Researcher: The target is ribosome maturation factor RimP from Helicobacter, with this sequence: MLDKALEDELSALAIANGAKLYDASFVKEDGNLILRISFYKEGGVSLDFCTFMSNLISPLLDVKLADMENYYLEVSSPGIERILSTPNHFGLSKGERLSVKLLDKSIVEGILLSSDDKGFVIETKEGEKSFSYALCKKVKTAFDW

The starting minibinder has this sequence: GVTQRFPGEDGNTPFRFEVGEELLARKKAEAERMSLEEFEAKLEKIRKKEDMNMQLLYAELLKVAERRRAQ

The two are predicted to dock like this:
Amino acid sequence: MLDKALEDELSALAIANGAKLYDASFVKEDGNLILRISFYKEGGVSLDFCTFMSNLISPLLDVKLADMENYYLEVSSPGIERILSTPNHFGLSKGERLSVKLLDKSIVEGILLSSDDKGFVIETKEGEKSFSYALCKKVKTAFDW
Amino acid sequence: GVTQRFPGEDGNTPFRFEVGEELLARKKAEAERMSLEEFEAKLEKIRKKEDMNMQLLYAELLKVAERRRAQ
């Protein structure tokens, strides 16, 4: 994983440019080591924004990761119905519609009202409902036209 | 699903965007149930979004619209 200081620097650069760092991790695909960095931006992430951020962060990464084996930088955004798997992801998603799949496979939908380190609250048609993260199998944002 | 990668300015920094398989299937089914007029209006809303994932969704749904317009 990236060290905390580097993640904090990437996050600060994202914030300075109207976005938030969503995820940063190394993955291997087709024999290549890839540093995948995704940014969340209200209104979405354009190709021009990715180009701008890539150019902004590349020098920092070159210095901070100079001792690493060769890797490719991949800049992206979360998916349309993105998976929420960390407290940070929930913190970024306040006000968005969520689809909550519970351990019993039932699905509850609602608007995310709040979240903390232990769980979150959504507004459903039947009123507010609270969930701990431990009771959820998968949580994602839900897109409607 | 659809994943598309775009080369960066230096040719070595890909950009990655995607549309999930379940989402795409669901929106295609909804598009088939709408009138063409309603579908085109919603498609235009998606076309205007800056989000590149939405642009990928738009591209896939445009194929459905083109087929329906030819019918």

All structures here come from a model, and every effect on binding is predicted by scoring them, not measured.

What does the swap E9Q do in a loop of the binder?

Modeller: Predicted binding is about the same. The binder's Glu9 rests against the target's Thr51 and hydrogen-bonds to its Asn55, while Gln9 makes no lasting contact. Those interactions seem to add little, and the parent sequence keeps Glu9.

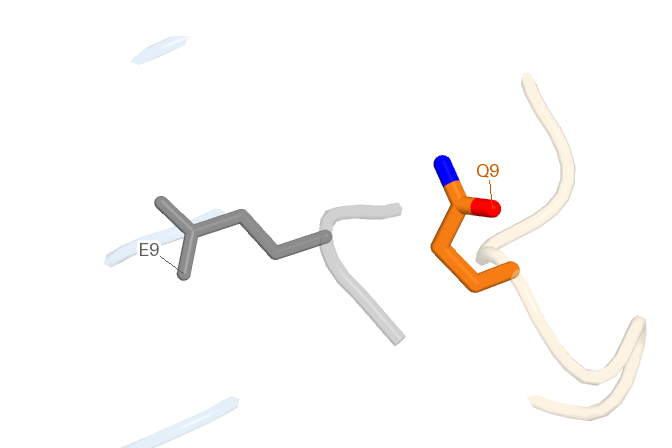
E9Q, with the old binder laid onto the new pose, shows the old side chain in gray and the new in orange, while target residues, otherwise blue, are too distant to be drawn. Only one of the repeated predictions is pictured each time, with dashes for its possible hydrogen bonds; only those that persist from model to model count as bonds in the text.

Researcher: And T13N, in the binder's second strand?

Modeller: The mutant comes out level in the prediction. Both side chains lie against the target's Leu73, and Asn13 adds a hydrogen bond to its Ser54. That bond may only replace one with water. Thr13 stays.

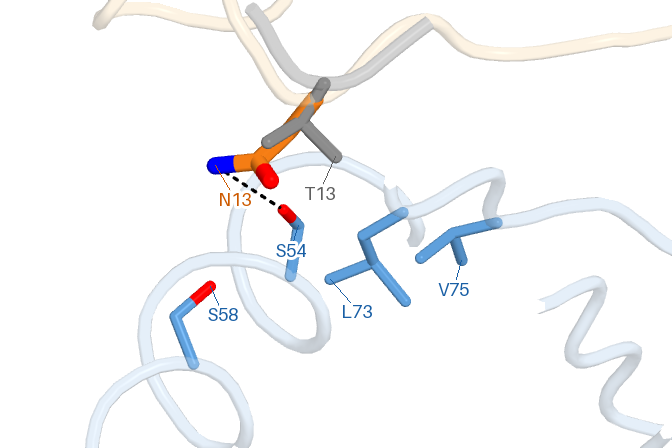
T13N is shown with the target's Ser54, Ser58, Leu73 and Val75.

Researcher: How does L61W fare in the third helix?

Modeller: It is far inferior by the score. The binder's Leu61 touches the target's Trp145, and Trp61 reaches Phe143 as well. However, the binder shifts, and despite new contacts with target Ser76 and Ser77, its strands lose contacts with Leu47 and Cys50 and a backbone bond to Val75. The large ring probably cannot fit without displacing the binder.

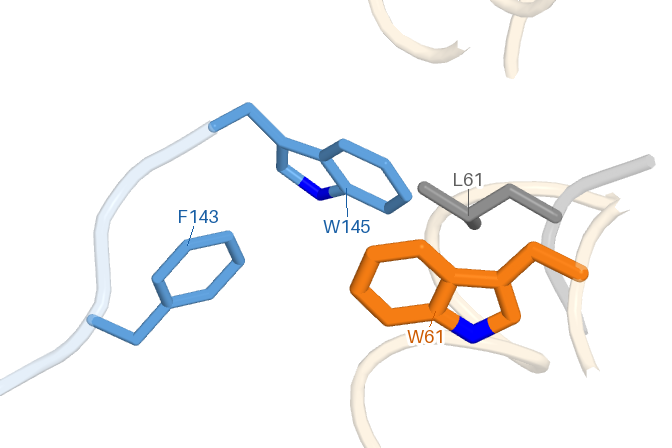
L61W is shown beside the target's Phe143 and Trp145.

Researcher: What about L61E at the same position?

Modeller: Predicted binding is much weaker. The model cannot place this mutant reliably, so its contacts are unknown. A charge is plausibly a poor substitute for leucine against the target's Trp145. Both swaps suggest a need for a moderately sized hydrophobic side chain, and Leu61 remains.

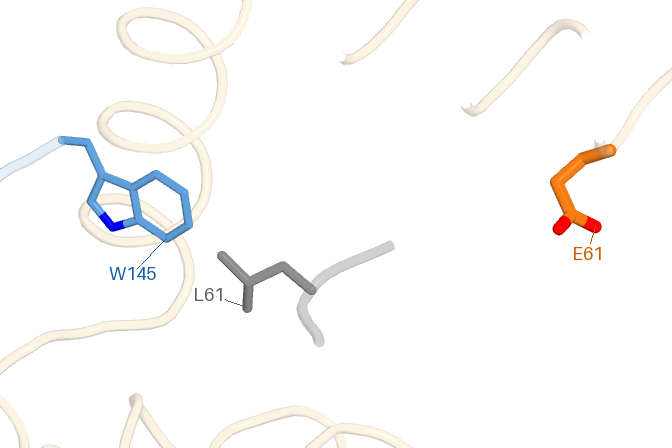
L61E is laid onto the earlier design's pose, next to the target's Trp145.

Researcher: What happens with K27L in the first helix?

Modeller: This one comes out ahead in the prediction. The binder's Lys27 lies against the target's Phe143 and Trp145 and hydrogen-bonds to the Phe143 backbone. Leu27 gives up that bond but touches both residues, probably suiting their rings better because it brings no charge to bury. K27L joins the parent sequence.

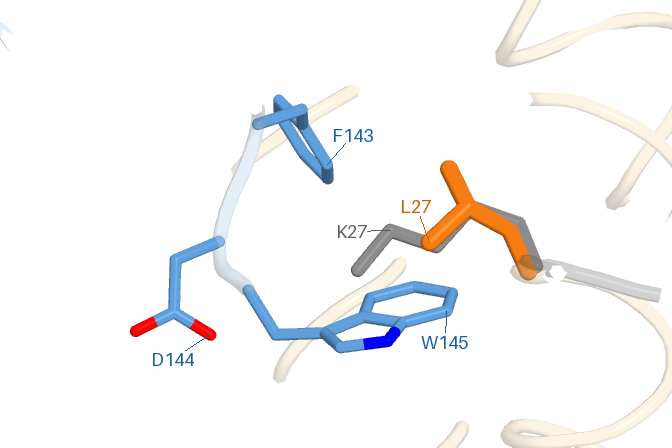
K27L is shown with the target's Phe143, Asp144 and Trp145.

Researcher: And if that leucine is then changed, with L27F?

Modeller: The swap is predicted to diminish binding. Phe27 keeps both aromatic partners and adds the target's Asp144, which also forms a salt bridge with binder Arg26. But the binder's Ile46 and Leu57 lose touch with Phe143, and its Asp51 loses a hydrogen bond to target Ser77. The ring may crowd the patch, so Leu27 is kept.

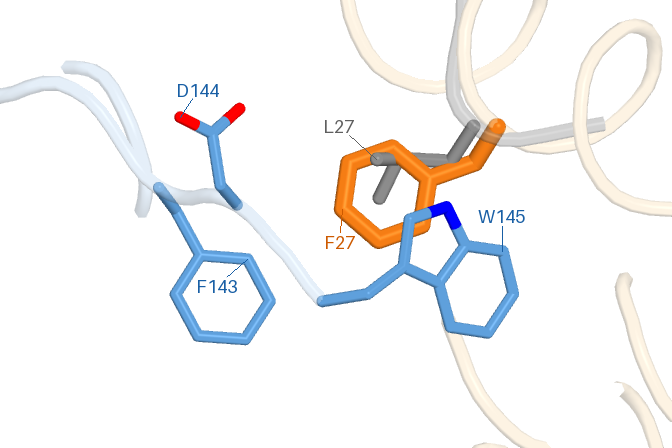
L27F appears alongside the target's Phe143, Asp144 and Trp145.

Researcher: What does E30F do, further along that helix?

Modeller: The mutant is less likely to bind, by the model. The binder's Glu30 both leans on the target's Trp145 and hydrogen-bonds to it. Phe30 retains only the nonpolar contact, and binder Phe39 parts from Trp145. A polar partner seems useful at this edge of the patch, and Glu30 stays.

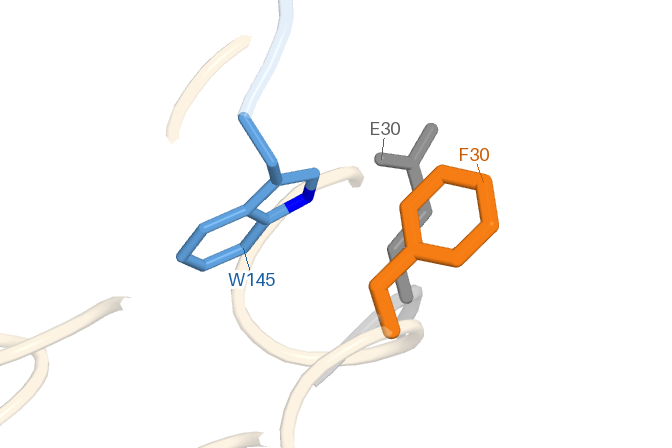
E30F is shown next to the target's Trp145.

Researcher: How about D51N, in the loop before the third helix?

Modeller: It comes out behind in the prediction. The binder's Asp51 sits against the target's Gly44 and hydrogen-bonds to its Val45 backbone and Ser77. Asn51 trades those bonds for one to the Gly43 backbone. A new contact between binder Phe17 and target Val45 apparently does not compensate.

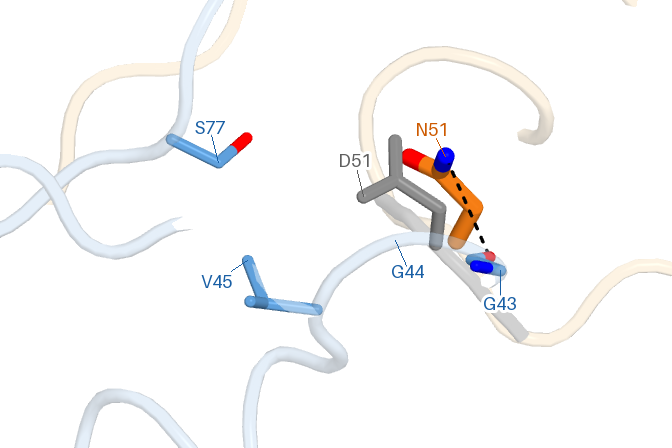
D51N is shown with the target's Gly43, Gly44, Val45 and Ser77.

Researcher: And D51S?

Modeller: Predicted binding is weaker here too. Ser51 still touches the target's Gly44 but makes neither of aspartate's hydrogen bonds, and binder Glu30 no longer rests on Trp145. Both mutants suggest that the carboxylate matters for linking Val45 and Ser77, so the parent sequence retains Asp51.

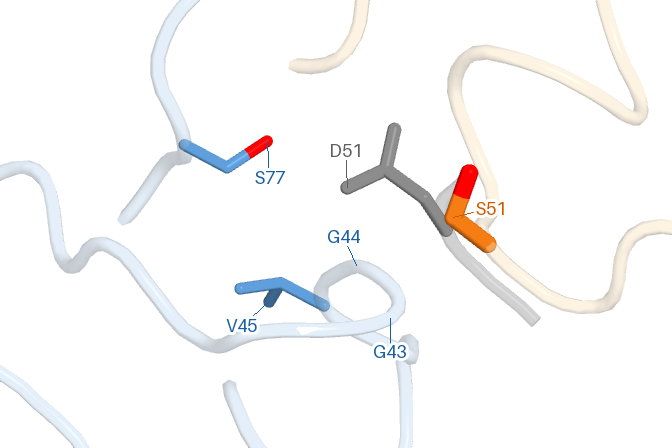
D51S appears among the target's Gly43, Gly44, Val45 and Ser77.

Researcher: What is the effect of K42R in the second helix?

Modeller: The two designs are comparable by the score. Lysine and arginine both lie along the target's Trp145, and Arg42 adds a hydrogen bond to its backbone without evident benefit. Either long side chain seems adequate, and Lys42 stays.

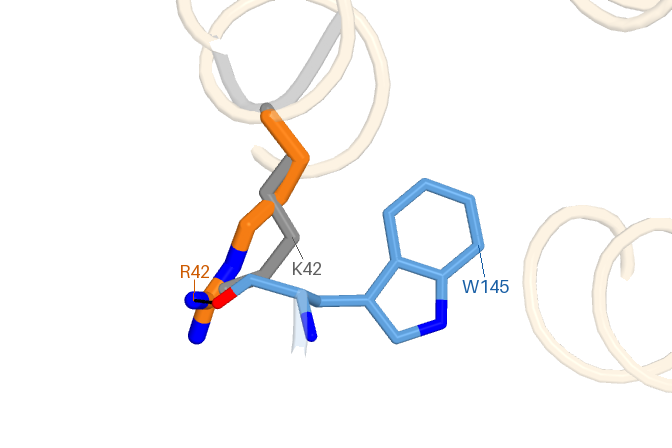
K42R is shown beside the target's Trp145.

Researcher: What about L57Y in the third helix?

Modeller: That mutant is inferior by the score. The binder's Leu57 touches both Ile80 and Phe143 of the target, whereas Tyr57 touches only Ile80. Binder Glu30 and Met52 also stop nestling against target Trp145 and Ser46, respectively. Tyrosine may be too bulky for this space, and Leu57 is retained.

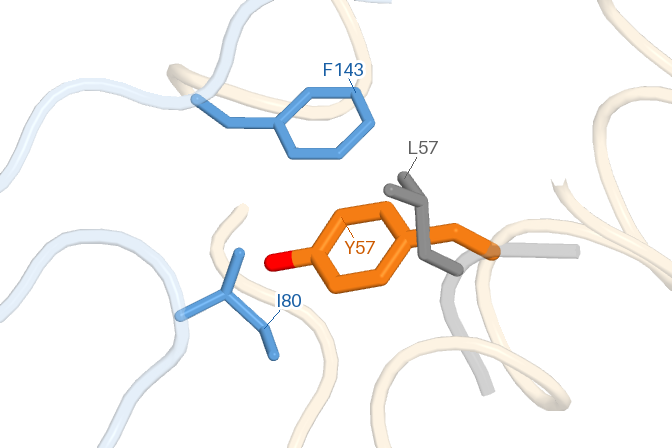
L57Y is shown with the target's Ile80 and Phe143.

Researcher: How does R16W do in the second strand?

Modeller: It is predicted to diminish binding. The binder's Arg16 contacts the target's Glu74 and Arg36, despite sharing the latter's positive charge. Trp16 removes that repulsion but finds no stable partner. The binder's strands also lose contacts with target Leu47 and Ser54 and a backbone bond to Val75, suggesting that they sit less snugly. Arg16 stays.

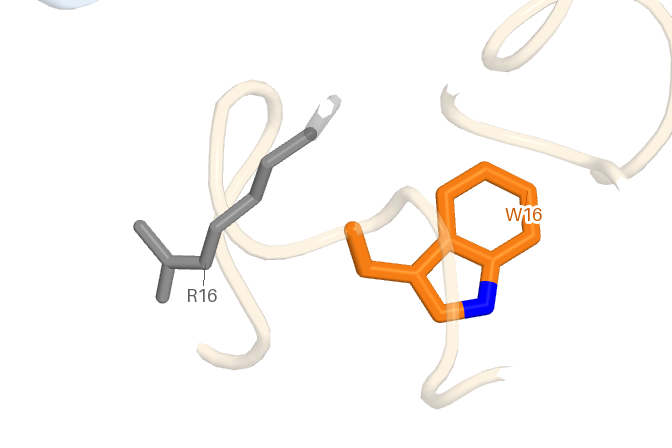
R16W is shown with the old binder laid onto the new pose and no target residue near enough to draw.

Researcher: And A31F, in the first helix?

Modeller: The mutant comes out behind in the prediction. The binder's Ala31 only grazes the target's Trp145, and Phe31 makes no persistent contact at all. Its neighbour Glu30 also stops leaning on Trp145, so the extra bulk may disturb the local fit. Ala31 is kept.

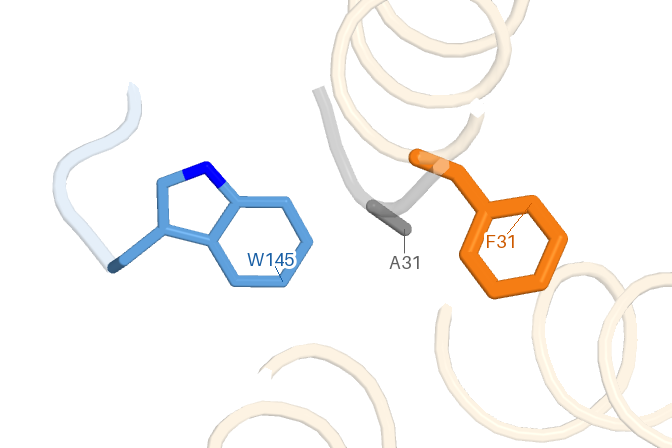
A31F is shown with the target's Trp145.

Researcher: What does M34E do in the loop after that helix?

Modeller: It makes the design less likely to bind, by the model. The binder's Met34 lies against the target's Trp145, but Glu34 does not hold that contact. The binder moves, its Glu30 loses both interactions with Trp145, and its Phe15 leaves target Ser54. Methionine probably helps enclose the tryptophan, and it remains.

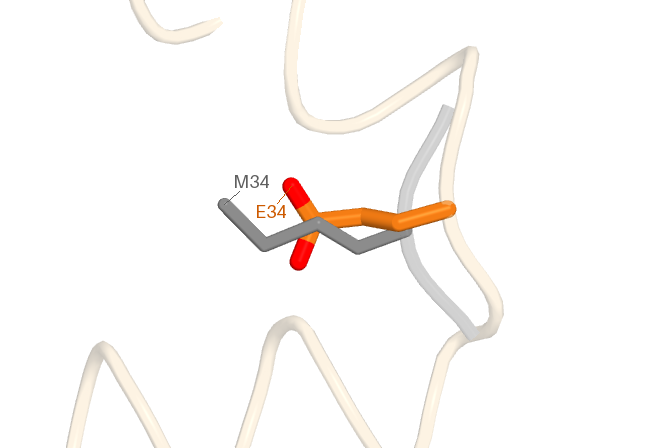
M34E is shown with the old binder laid onto the new pose, without any target residue in drawing range.

Researcher: What happens with R5P in the first strand?

Modeller: Predicted binding is essentially unchanged. The binder's Arg5 forms salt bridges with the target's Glu29 and Glu74 but also sits near the like-charged Arg36. Pro5 has no regular partner. Strand contacts with target Leu47 and Ser54 drop away, while binder Lys42 gains a bond to the Trp145 backbone. The salt bridges appear dispensable, though the parent sequence keeps Arg5.

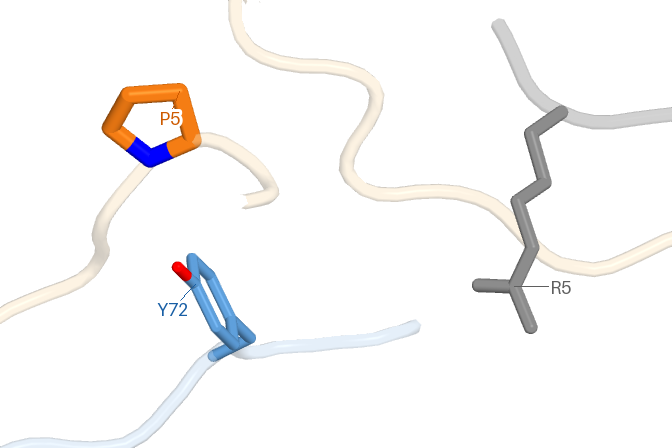
R5P is shown near the target's Tyr72, with the old binder laid onto the new pose.

Researcher: And P14Y, in the second strand?

Modeller: This swap is predicted to boost binding. The binder's Pro14 makes a backbone hydrogen bond with the target's Val75. Tyr14 keeps it and adds another with Leu73, while also lying against Glu74 and hydrogen-bonding to it. Binder Asn12 pairs with the Leu73 backbone too, although Arg5 loses its salt bridges and its proximity to Arg36.

Proline has no backbone NH to donate, so replacing it plausibly extends the strand pairing. This mutant cannot separate that effect from the tyrosine side chain's own contribution. P14Y is carried forward with K27L.

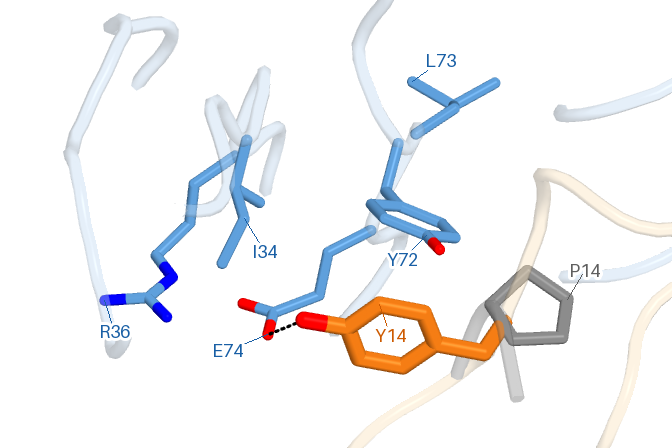
P14Y is shown with the target's Ile34, Arg36, Tyr72, Leu73 and Glu74.

Researcher: How does M54Y fare in the third helix?

Modeller: It roughly ties with the parent sequence in the prediction. Either side chain touches the target's Ile80 and Phe143. Elsewhere, gains and losses may cancel: for example, binder Leu57 gains contact with Phe143 while Leu23 and Arg26 lose theirs. Met54 stays.

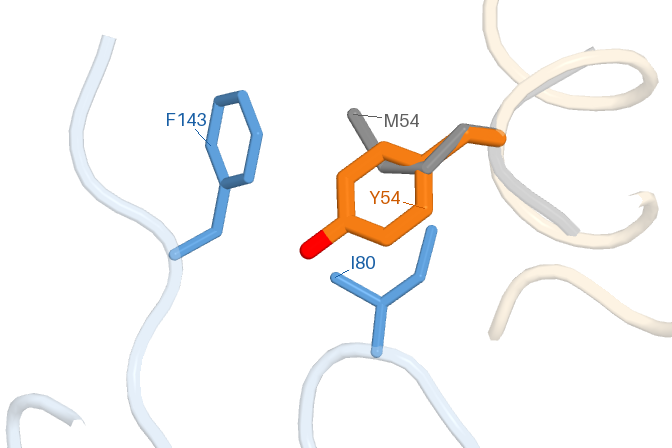
M54Y is shown beside the target's Ile80 and Phe143.

Researcher: What about M52G, at the start of that helix?

Modeller: The mutant is superior by the score. Like Met52, the binder's Gly52 makes a backbone hydrogen bond with the target's Val45. Target Ser77 gains a contact with binder Phe17 and a hydrogen bond with Asp51, while losing one with Asn53. Binder Arg16 also loses its backbone bond to Val75. Removing the side chain may let this region settle differently, but the contacts do not clearly explain the gain. M52G enters the parent sequence.

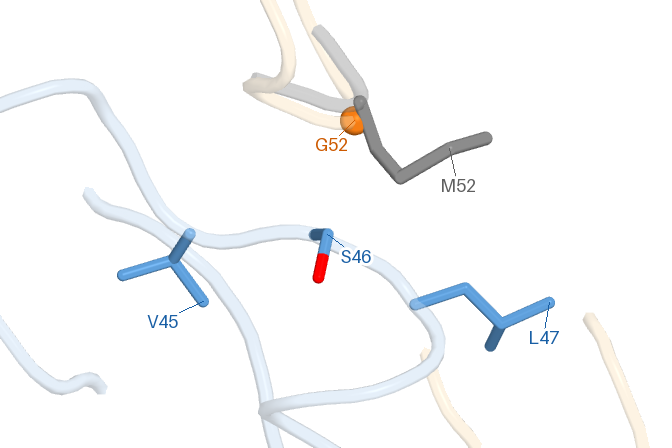
M52G is shown with the target's Val45, Ser46 and Leu47.

Researcher: And F6V, in the first strand?

Modeller: It is about as likely to bind, by the model. Val6 touches the target's Leu47 as Phe6 does, and binder Arg16 regains its backbone bond to Val75. A smaller hydrophobic side chain seems sufficient, but offers no clear advantage, so Phe6 remains.

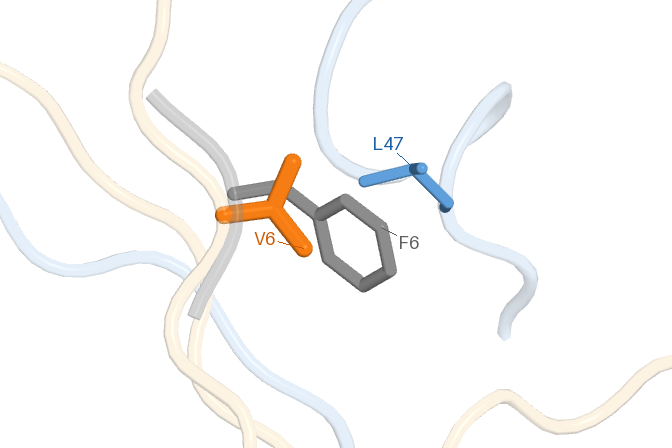
F6V is shown next to the target's Leu47.

Researcher: Which design is best overall?

Modeller: The one carrying K27L, P14Y and M52G. Its predicted binding is much stronger than the starting design's, and its interface is modelled with confidence. Its sequence is: GVTQRFPGEDGNTYFRFEVGEELLARLKAEAERMSLEEFEAKLEKIRKKEDGNMQLLYAELLKVAERRRAQ

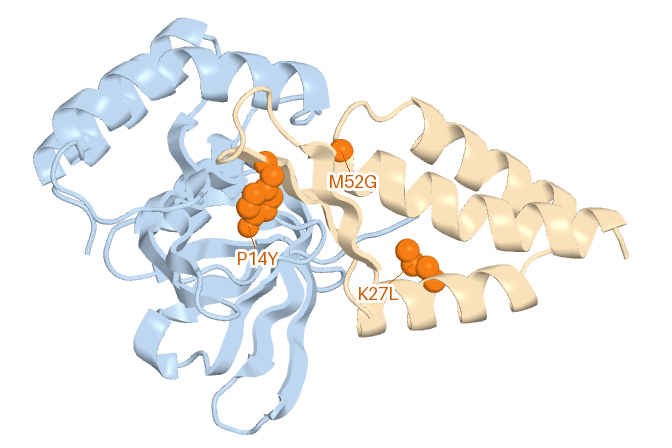
The whole final complex shows the target in pale blue and the binder in pale orange, with the side chains that differ from the start as orange spheres.

Researcher: What does this target want from a binder?

Modeller: The predictions favor a largely hydrophobic enclosure around the target's Ile80, Phe143 and Trp145. The binder builds it from Leu23, Leu27, Met34, Phe39, Ile46, Met54, Leu57 and Leu61, with Lys42 alongside and Glu30 supplying a hydrogen bond. Leucine does best of the residues tried at binder positions 27, 57 and 61.

They also favor backbone pairing with the target's Leu73 and Val75. Binder position 14 is better served by tyrosine, with its free NH and its contact with target Glu74, than by proline. Nearby, the binder's Phe15 and Phe17 cover target Leu47 and Cys50, and position 6 accepts phenylalanine or valine. At the target's Val45 loop, the preferred binder residues are aspartate at 51, which links Val45 and Ser77, and glycine at 52.

The predictions argue against glutamate at binder positions 34 and 61, and against the aromatic swaps tried at 16, 27, 30, 31, 57 and 61, although 54 tolerates tyrosine. An added hydrogen bond alone, as at 13 or 42, leaves predicted binding about the same, so a new contact is best judged by what happens to the whole interface.